Q: What chemical problem does this site pose for a binder?

A: The target, a DUF3297 family protein from an unclassified Aquabacterium, presents nonpolar side chains among acidic residues, exposed backbone and a lysine-bearing loop. A binder has to cover the greasy parts while satisfying the polar groups it takes away from water. Every structure and outcome here is computed, and none comes from measurement.

Q: The binder is a nanobody, and both chains are numbered sequentially rather than by an antibody scheme.

Target sequence: MSEAHQTPALPDRLSIDPNSTHYNAAVFEHDIGIRFNEKERFDVEEYCVSEGWVKVPAGKKVDRKGKPLLLTLKGKVEAFYK

Starting nanobody: QVQLVESGGGLVQPGGSLRLSCVASGFTVSSYIINWFRQAPGKEREFVAGVASGDGITYYADSVKGRFTVSRDDAKNTVYLQMNSLKPEDTGVYYCKRIRISSEETLWGQGTQVTVSS

In silico complex, binder last:
Amino acid sequence: MSEAHQTPALPDRLSIDPNSTHYNAAVFEHDIGIRFNEKERFDVEEYCVSEGWVKVPAGKKVDRKGKPLLLTLKGKVEAFYK
Amino acid sequence: QVQLVESGGGLVQPGGSLRLSCVASGFTVSSYIINWFRQAPGKEREFVAGVASGDGITYYADSVKGRFTVSRDDAKNTVYLQMNSLKPEDTGVYYCKRIRISSEETLWGQGTQVTVSS
Repeated sequence: MSEAHQTPALPDRLSIDPNSTHYNAAVFEHDIGIRFNEKERFDVEEYCVSEGWVKVPAGKKVDRKGKPLLLTLKGKVEAFYK
Repeated sequence: QVQLVESGGGLVQPGGSLRLSCVASGFTVSSYIINWFRQAPGKEREFVAGVASGDGITYYADSVKGRFTVSRDDAKNTVYLQMNSLKPEDTGVYYCKRIRISSEETLWGQGTQVTVSS
């Protein structure tokens, strides 16, 4: 309804990984919150609202390229600008 | 305790160079994606360049490719932005930010002013 002038609408799926097709640098010019199962989480590295999941670090574990190993948690996802 | 501090800005003529520093404290810089943004007066912040967690792959906005280089010194917990061939259009306050989709806090640095003018 209301058009956003300079702030893009939050995408259905978003990743912090700059090599992901779901990365969007313009979104990260702003601060973002995620609620997972109605509780705010601060460790989300990728989400998808329509499919209902978030990806979070598996502790401090990394793959052979130094990227964090991620767990996928299934549940209700809400993304919002702070 | 968690903090990012930018430095290295200044006044420079077109074609000149500057190196900005982003010093992190309270966290390990190589564990996060760190981006540089810039903001001219009256304009929205725009992405400039960044460095990925872990292996440190770098990436750049089209407007700065070939002129700017990001690097990371893990021993000093610092990210650098080397800016060469500066243009008046590069003028603005430069910020570094730890990138997270969700954060308890906004973690922007305080910014450092870069002015490119004749």

How does the starting design sit?

A: Its CDR3 places Ile101 among the target's Leu14, Ile16, Phe28, Ile34, Val44 and Tyr47, while its Lys97 forms a salt bridge with target Asp31. CDR1 and CDR2 reach target Pro18 and Lys65, and the framework rests against the helix around target Phe28.

Q: What comes of I33H/I99M?

A: The pair is expected to help and becomes the baseline. In CDR1, His33 keeps isoleucine's contacts with target Ile16 and Pro18 and adds Asp17. In CDR3, Met99 covers target Ile16 and Phe28 as before. Binder Ile101 gains a backbone hydrogen bond with target Val44, while binder Thr106 loses target Asp31. Neither substitution can be credited alone.

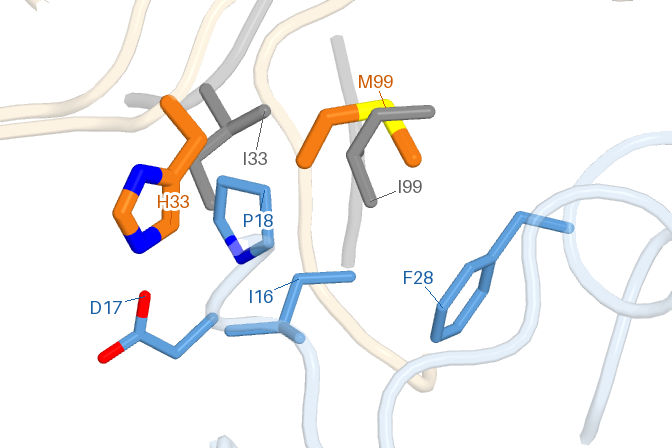
I33H/I99M beside target Ile16, Asp17, Pro18 and Phe28, with old side chains gray, new ones orange and target residues blue. Dashes in these pictures mark polar contacts in a single prediction; a bond that most other predictions lack is treated as absent in the text.

Q: How does G54F/M99I/E104R/T106S compare?

A: It outperforms the baseline in silico and replaces it. Phe54 in CDR2 lays a ring against target Pro68, where glycine only grazed the loop. Ser106 trades threonine's contact with target Lys82 for a hydrogen bond to Asp31. The restored Ile99 keeps the same partners, and Arg104 lies against target Phe42 as glutamate did. The new ring and hydrogen bond are plausible contributors.

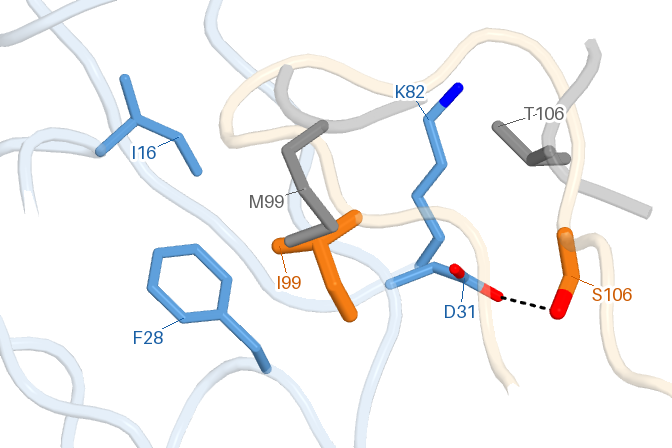
M99I and T106S with target Ile16, Phe28, Asp31 and Lys82.

Q: What about I57Y in CDR2?

A: It comes out about level in silico, so the baseline stays. Isoleucine hardly reached target Asn19, whereas tyrosine hydrogen-bonds to it and lies against both Asn19 and Pro18. Binder Ala52 loses its own contact with that proline, which may offset the gain.

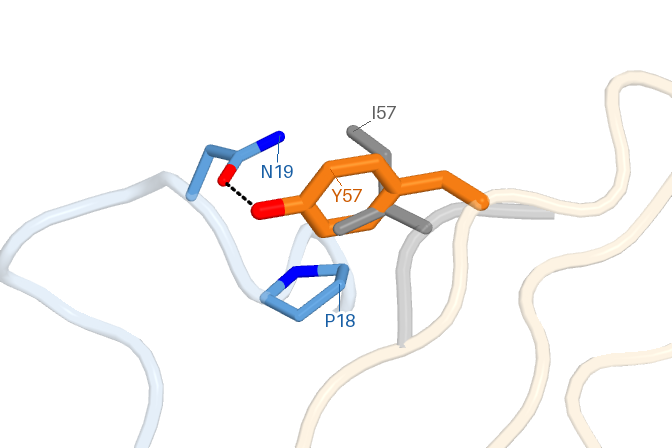
I57Y with target Pro18 and Asn19.

Q: And S103P in CDR3?

A: This substitution is expected to help and is carried forward. Proline gives up serine's hydrogen bonds to the backbone of target Ile32, rests against Asp31 and keeps the backbone bond to Lys82. Binder Arg100 gains a salt bridge with target Glu45, and binder Ile101 reaches target Ile32. Proline restricts the backbone, so it may hold the loop in a shape that fits.

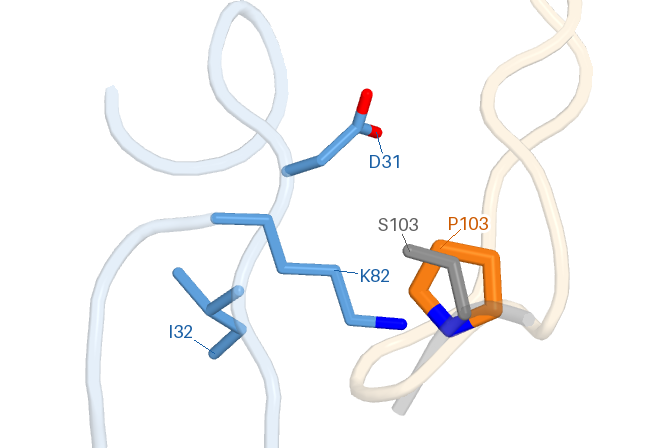
S103P with target Asp31, Ile32 and Lys82.

Q: What does H33D do?

A: It underperforms badly in silico and is dropped. His33 lay against target Ile16 and hydrogen-bonded to its backbone, while aspartate scarcely reaches Ile16 or Pro18. A carboxylate cannot donate a hydrogen bond, and it is probably costly to bury beside these nonpolar residues and near target Asp17.

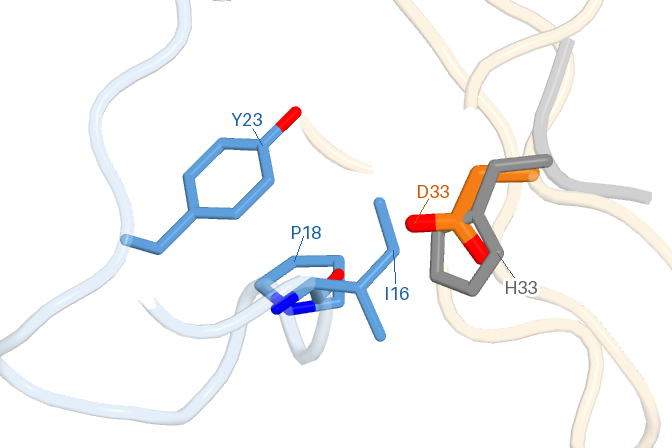
H33D with target Ile16, Pro18 and Tyr23.

Q: How does S102L/P103E fare?

A: It is expected to hurt greatly, and the baseline stands. The variant has no reliably predicted pose, so its contacts are unknown. Ser102 had touched target Ile34 and hydrogen-bonded to the backbone of Arg41 and Val44, which a leucine side chain cannot do. Glu103 would put a negative charge where proline met target Asp31. Either change could be responsible.

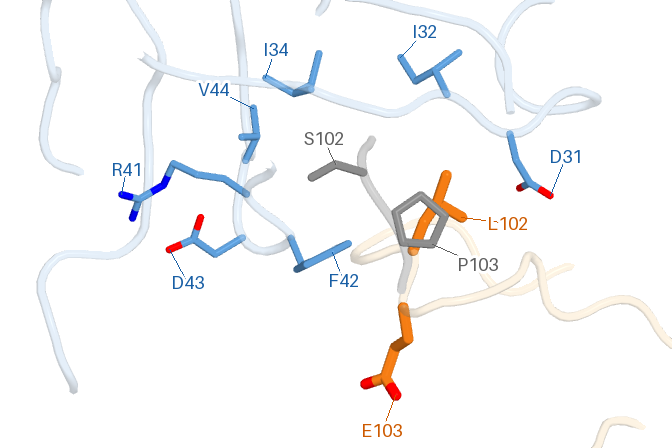
S102L/P103E laid onto the earlier design's pose, with target Asp31, Ile32, Ile34, Arg41, Phe42, Asp43 and Val44.

Q: What happens with D55Q in CDR2?

A: The variant underperforms in silico and is set aside. Asp55 formed a salt bridge with target Lys67, and neutral glutamine finds no lasting partner. A negative charge seems to suit this loop, which also carries target Lys65.

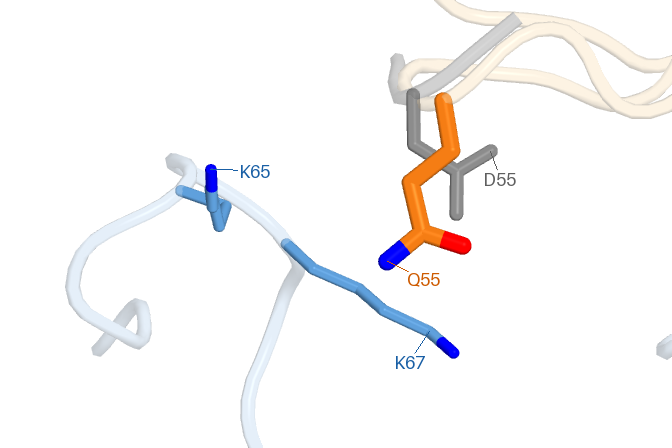
D55Q with target Lys65 and Lys67.

Q: And H33K/D55R/I57R/P103R?

A: This set is expected to hurt severely and is not kept. The prediction settles on no dependable pose. Arg55 would face target Lys67 with a like charge, Lys33 would bring charge beside target Ile16, and Arg103 removes the proline's constraint. Position 57 had little contact to lose. With four positive charges added together, the cause cannot be singled out.

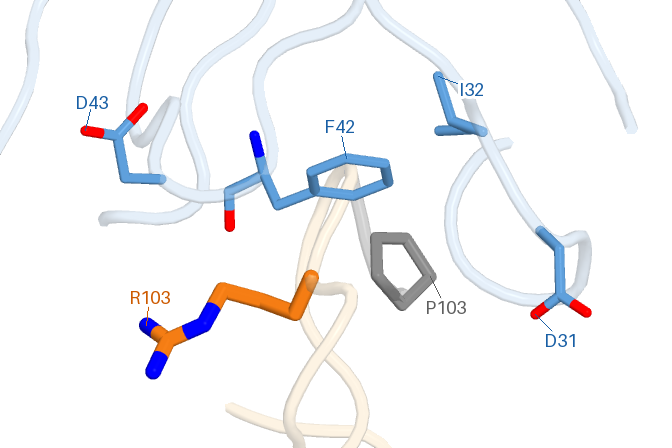
P103R with target Asp31, Ile32, Phe42 and Asp43.

Q: What is the outcome of N35W in CDR1?

A: It underperforms by a wide margin in silico, leaving the baseline in place. Asparagine only brushed target Tyr23 and Phe28, while tryptophan presses on both and on Ala25. Binder Lys97, however, loses its hydrogen bond to the backbone of target His30. The large ring may crowd the helix out of position, so more contact need not mean a better fit.

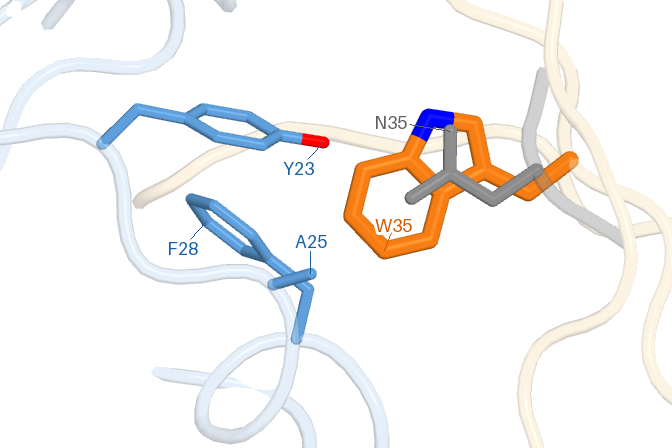
N35W with target Tyr23, Ala25 and Phe28.

Q: How about H33F/N35I/F54H/R104I?

A: These are expected to hurt a great deal and are discarded. No trustworthy pose emerges. Phe33 cannot make histidine's hydrogen bond to target Ile16, and Ile35 removes a polar group near target Tyr23. His54 offers a more polar ring to target Lys67 and Pro68, and Ile104 replaces the arginine against target Phe42. Their separate effects are unknown.

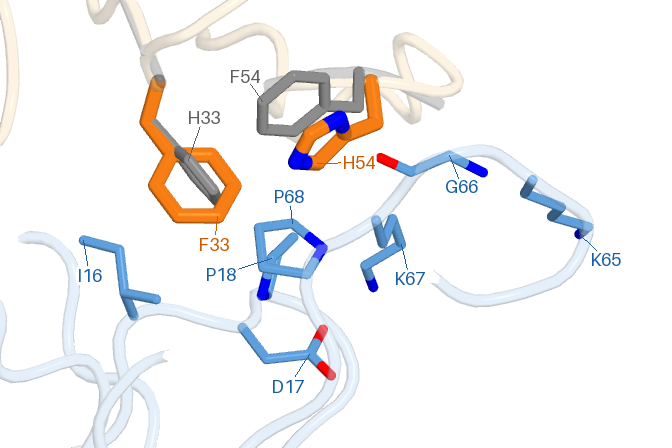
H33F and F54H laid onto the earlier design's pose, with target Ile16, Asp17, Pro18, Lys65, Gly66, Lys67 and Pro68.

Q: What does T28S/S30Y/I57Y/R100E give?

A: It outperforms in silico and becomes the baseline. In CDR1, Tyr30 reaches the backbone of target Lys65 with a hydrogen bond that serine lacked, while binder position 28 still has no steady contact. Tyr57 again bonds to target Asn19. Glu100 gives up arginine's salt bridge with target Glu45, and binder Asp55 loses its bridge to target Lys67, so the design can improve without those particular pairs. Since I57Y alone changed little, the gain probably involves the other substitutions.

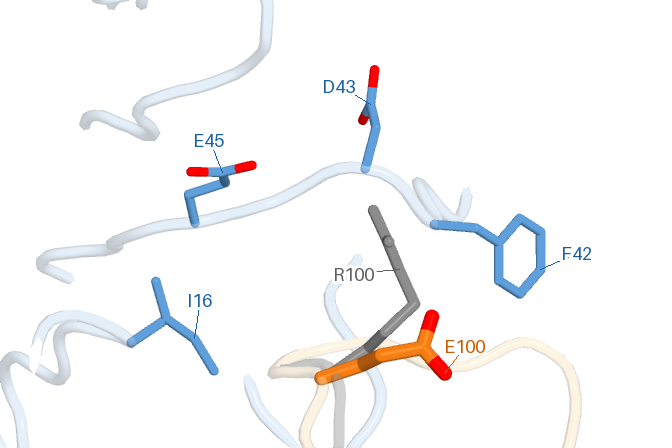
R100E with target Ile16, Phe42, Asp43 and Glu45.

Q: What follows from H33V/F54V/R104A/S106Y?

A: The combination is expected to hurt and is not adopted. Val33 touches target Pro18 instead of Ile16, Val54 no longer reaches target Pro68, and Ala104 nearly loses target Phe42. Tyr106 swaps serine's hydrogen bond to target Asp31 for one to the Ile32 backbone and adds packing. That may not make up for three smaller side chains, or for binder Tyr57 losing its bond to target Asn19.

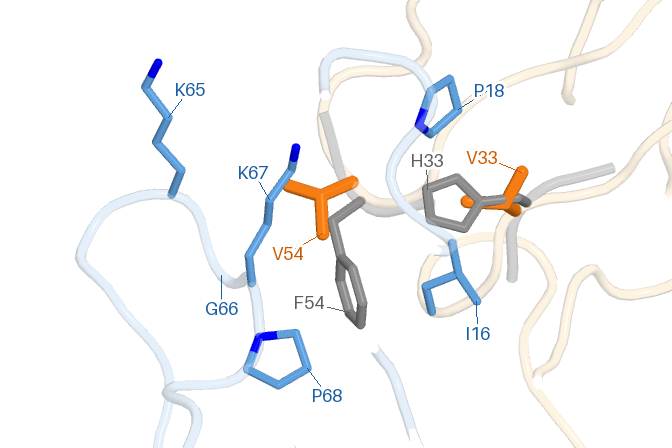
F54V and H33V with target Ile16, Pro18, Lys65, Gly66, Lys67 and Pro68.

Q: And Y30R?

A: Arginine underperforms in silico, so Tyr30 stays. The hydrogen bond to the backbone of target Lys65 disappears, perhaps because a positive side chain is unwelcome beside lysine. Binder Lys97 also loses its bonds to the backbone of target Phe28 and His30, suggesting a wider shift.

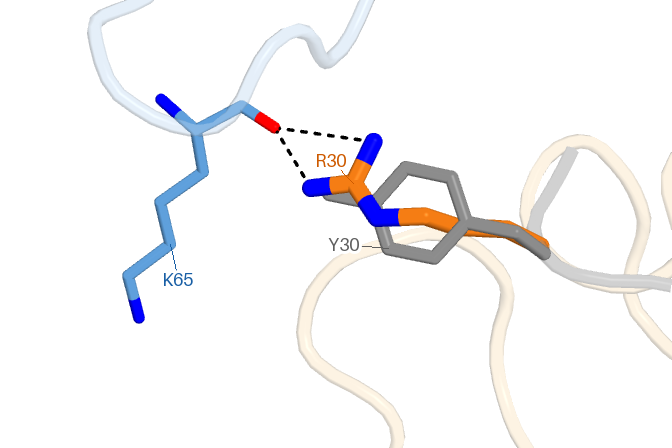
Y30R with target Lys65.

Q: How does A52I/I99L turn out?

A: It is expected to hurt, and the baseline is unchanged. Ile52 reaches target Pro18, where alanine had no steady contact, and Leu99 adds target Tyr23 to Ile16 and Phe28. Meanwhile binder Tyr30 loses its bond to target Lys65, and binder Tyr57 leaves target Asn19. The new packing may displace those tyrosines.

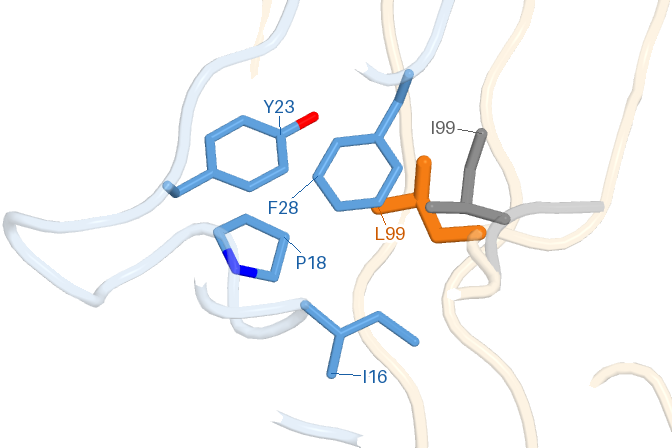
I99L with target Ile16, Pro18, Tyr23 and Phe28.

Q: What about I99K/S102P?

A: The variant underperforms sharply in silico and is rejected. Its pose is too uncertain to give contacts. Lys99 would put a charge against target Ile16 and Phe28, and Pro102 lacks both the hydroxyl and the backbone NH of the serine that bonded to target Arg41 and Val44. Both are plausible causes.

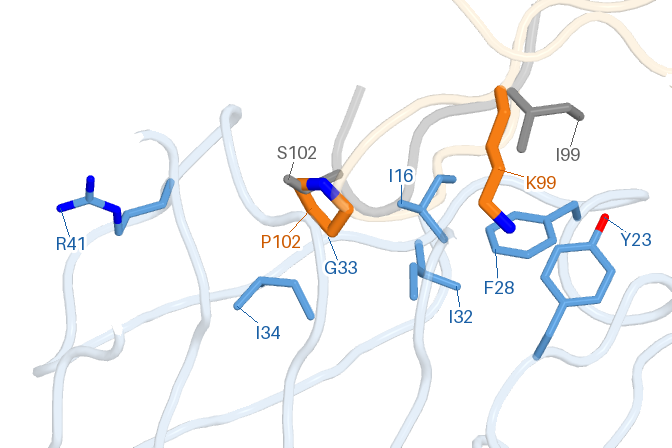
S102P/I99K laid onto the earlier design's pose, with target Ile16, Tyr23, Phe28, Ile32, Gly33, Ile34 and Arg41.

Q: What does H33N/I101L do?

A: It is expected to help and becomes the baseline. Histidine was only resting against target Ile16, whereas Asn33 hydrogen-bonds to its backbone and touches Pro18. Unlike the similarly sized aspartate, asparagine is neutral and can donate a hydrogen bond. Leu101 keeps all of isoleucine's partners, so the contacts do not show whether it contributes.

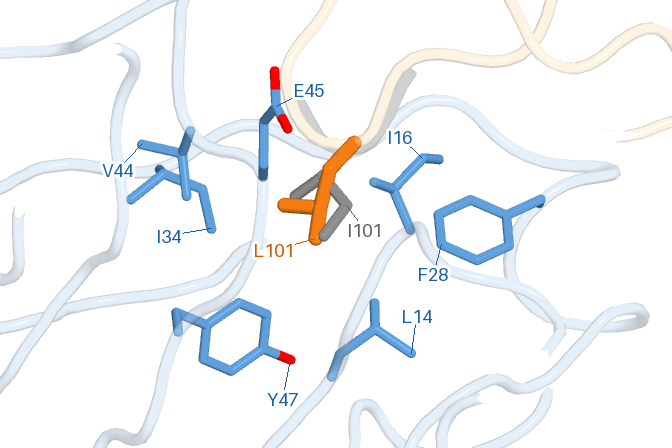
I101L with target Leu14, Ile16, Phe28, Ile34, Val44, Glu45 and Tyr47.

Q: Which design is best overall?

A: That last variant, which far outperforms the start in silico and has a confidently predicted interface. It carries T28S/S30Y/I33N/G54F/I57Y/R100E/I101L/S103P/E104R/T106S.

Its sequence: QVQLVESGGGLVQPGGSLRLSCVASGFSVYSYNINWFRQAPGKEREFVAGVASFDGYTYYADSVKGRFTVSRDDAKNTVYLQMNSLKPEDTGVYYCKRIELSPRESLWGQGTQVTVSS

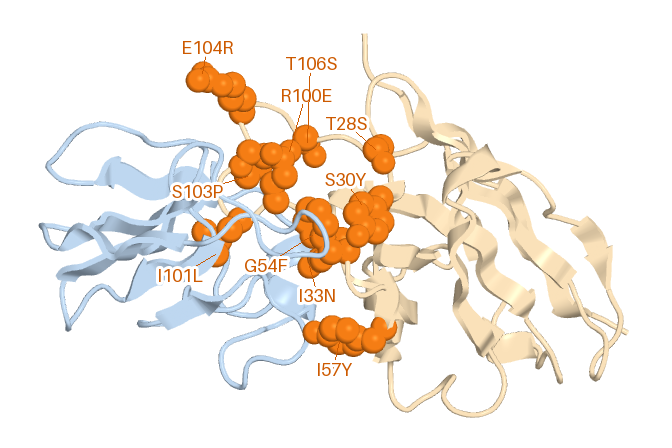
The whole final complex, with the target pale blue, the binder pale orange and side chains that differ from the start as orange spheres.

Q: What does this target want from a binder?

A: The predictions favor a nonpolar CDR3 core, with leucine or isoleucine at 101 in the pocket lined by target Leu14, Ile16, Phe28, Ile34, Val44 and Tyr47, and Ile99 beside it. Ser102 bonds to target backbone, Pro103 probably steadies the loop, and Lys97 and Ser106 engage target Asp31.

Around that core, they favor a neutral hydrogen-bond donor at binder position 33 for the target's Ile16 backbone, and a modest side chain such as asparagine at 35. The target loop from Lys65 to Pro68 appears to suit binder Tyr30, Phe54 and an acidic residue at 55.

The clearest things to avoid, each tested alone, are aspartate at 33, tryptophan at 35, arginine at 30 and glutamine in place of Asp55. Charge at 99, replacing Ser102 and piling up positive residues also look unfavorable, though that evidence comes only from combined substitutions.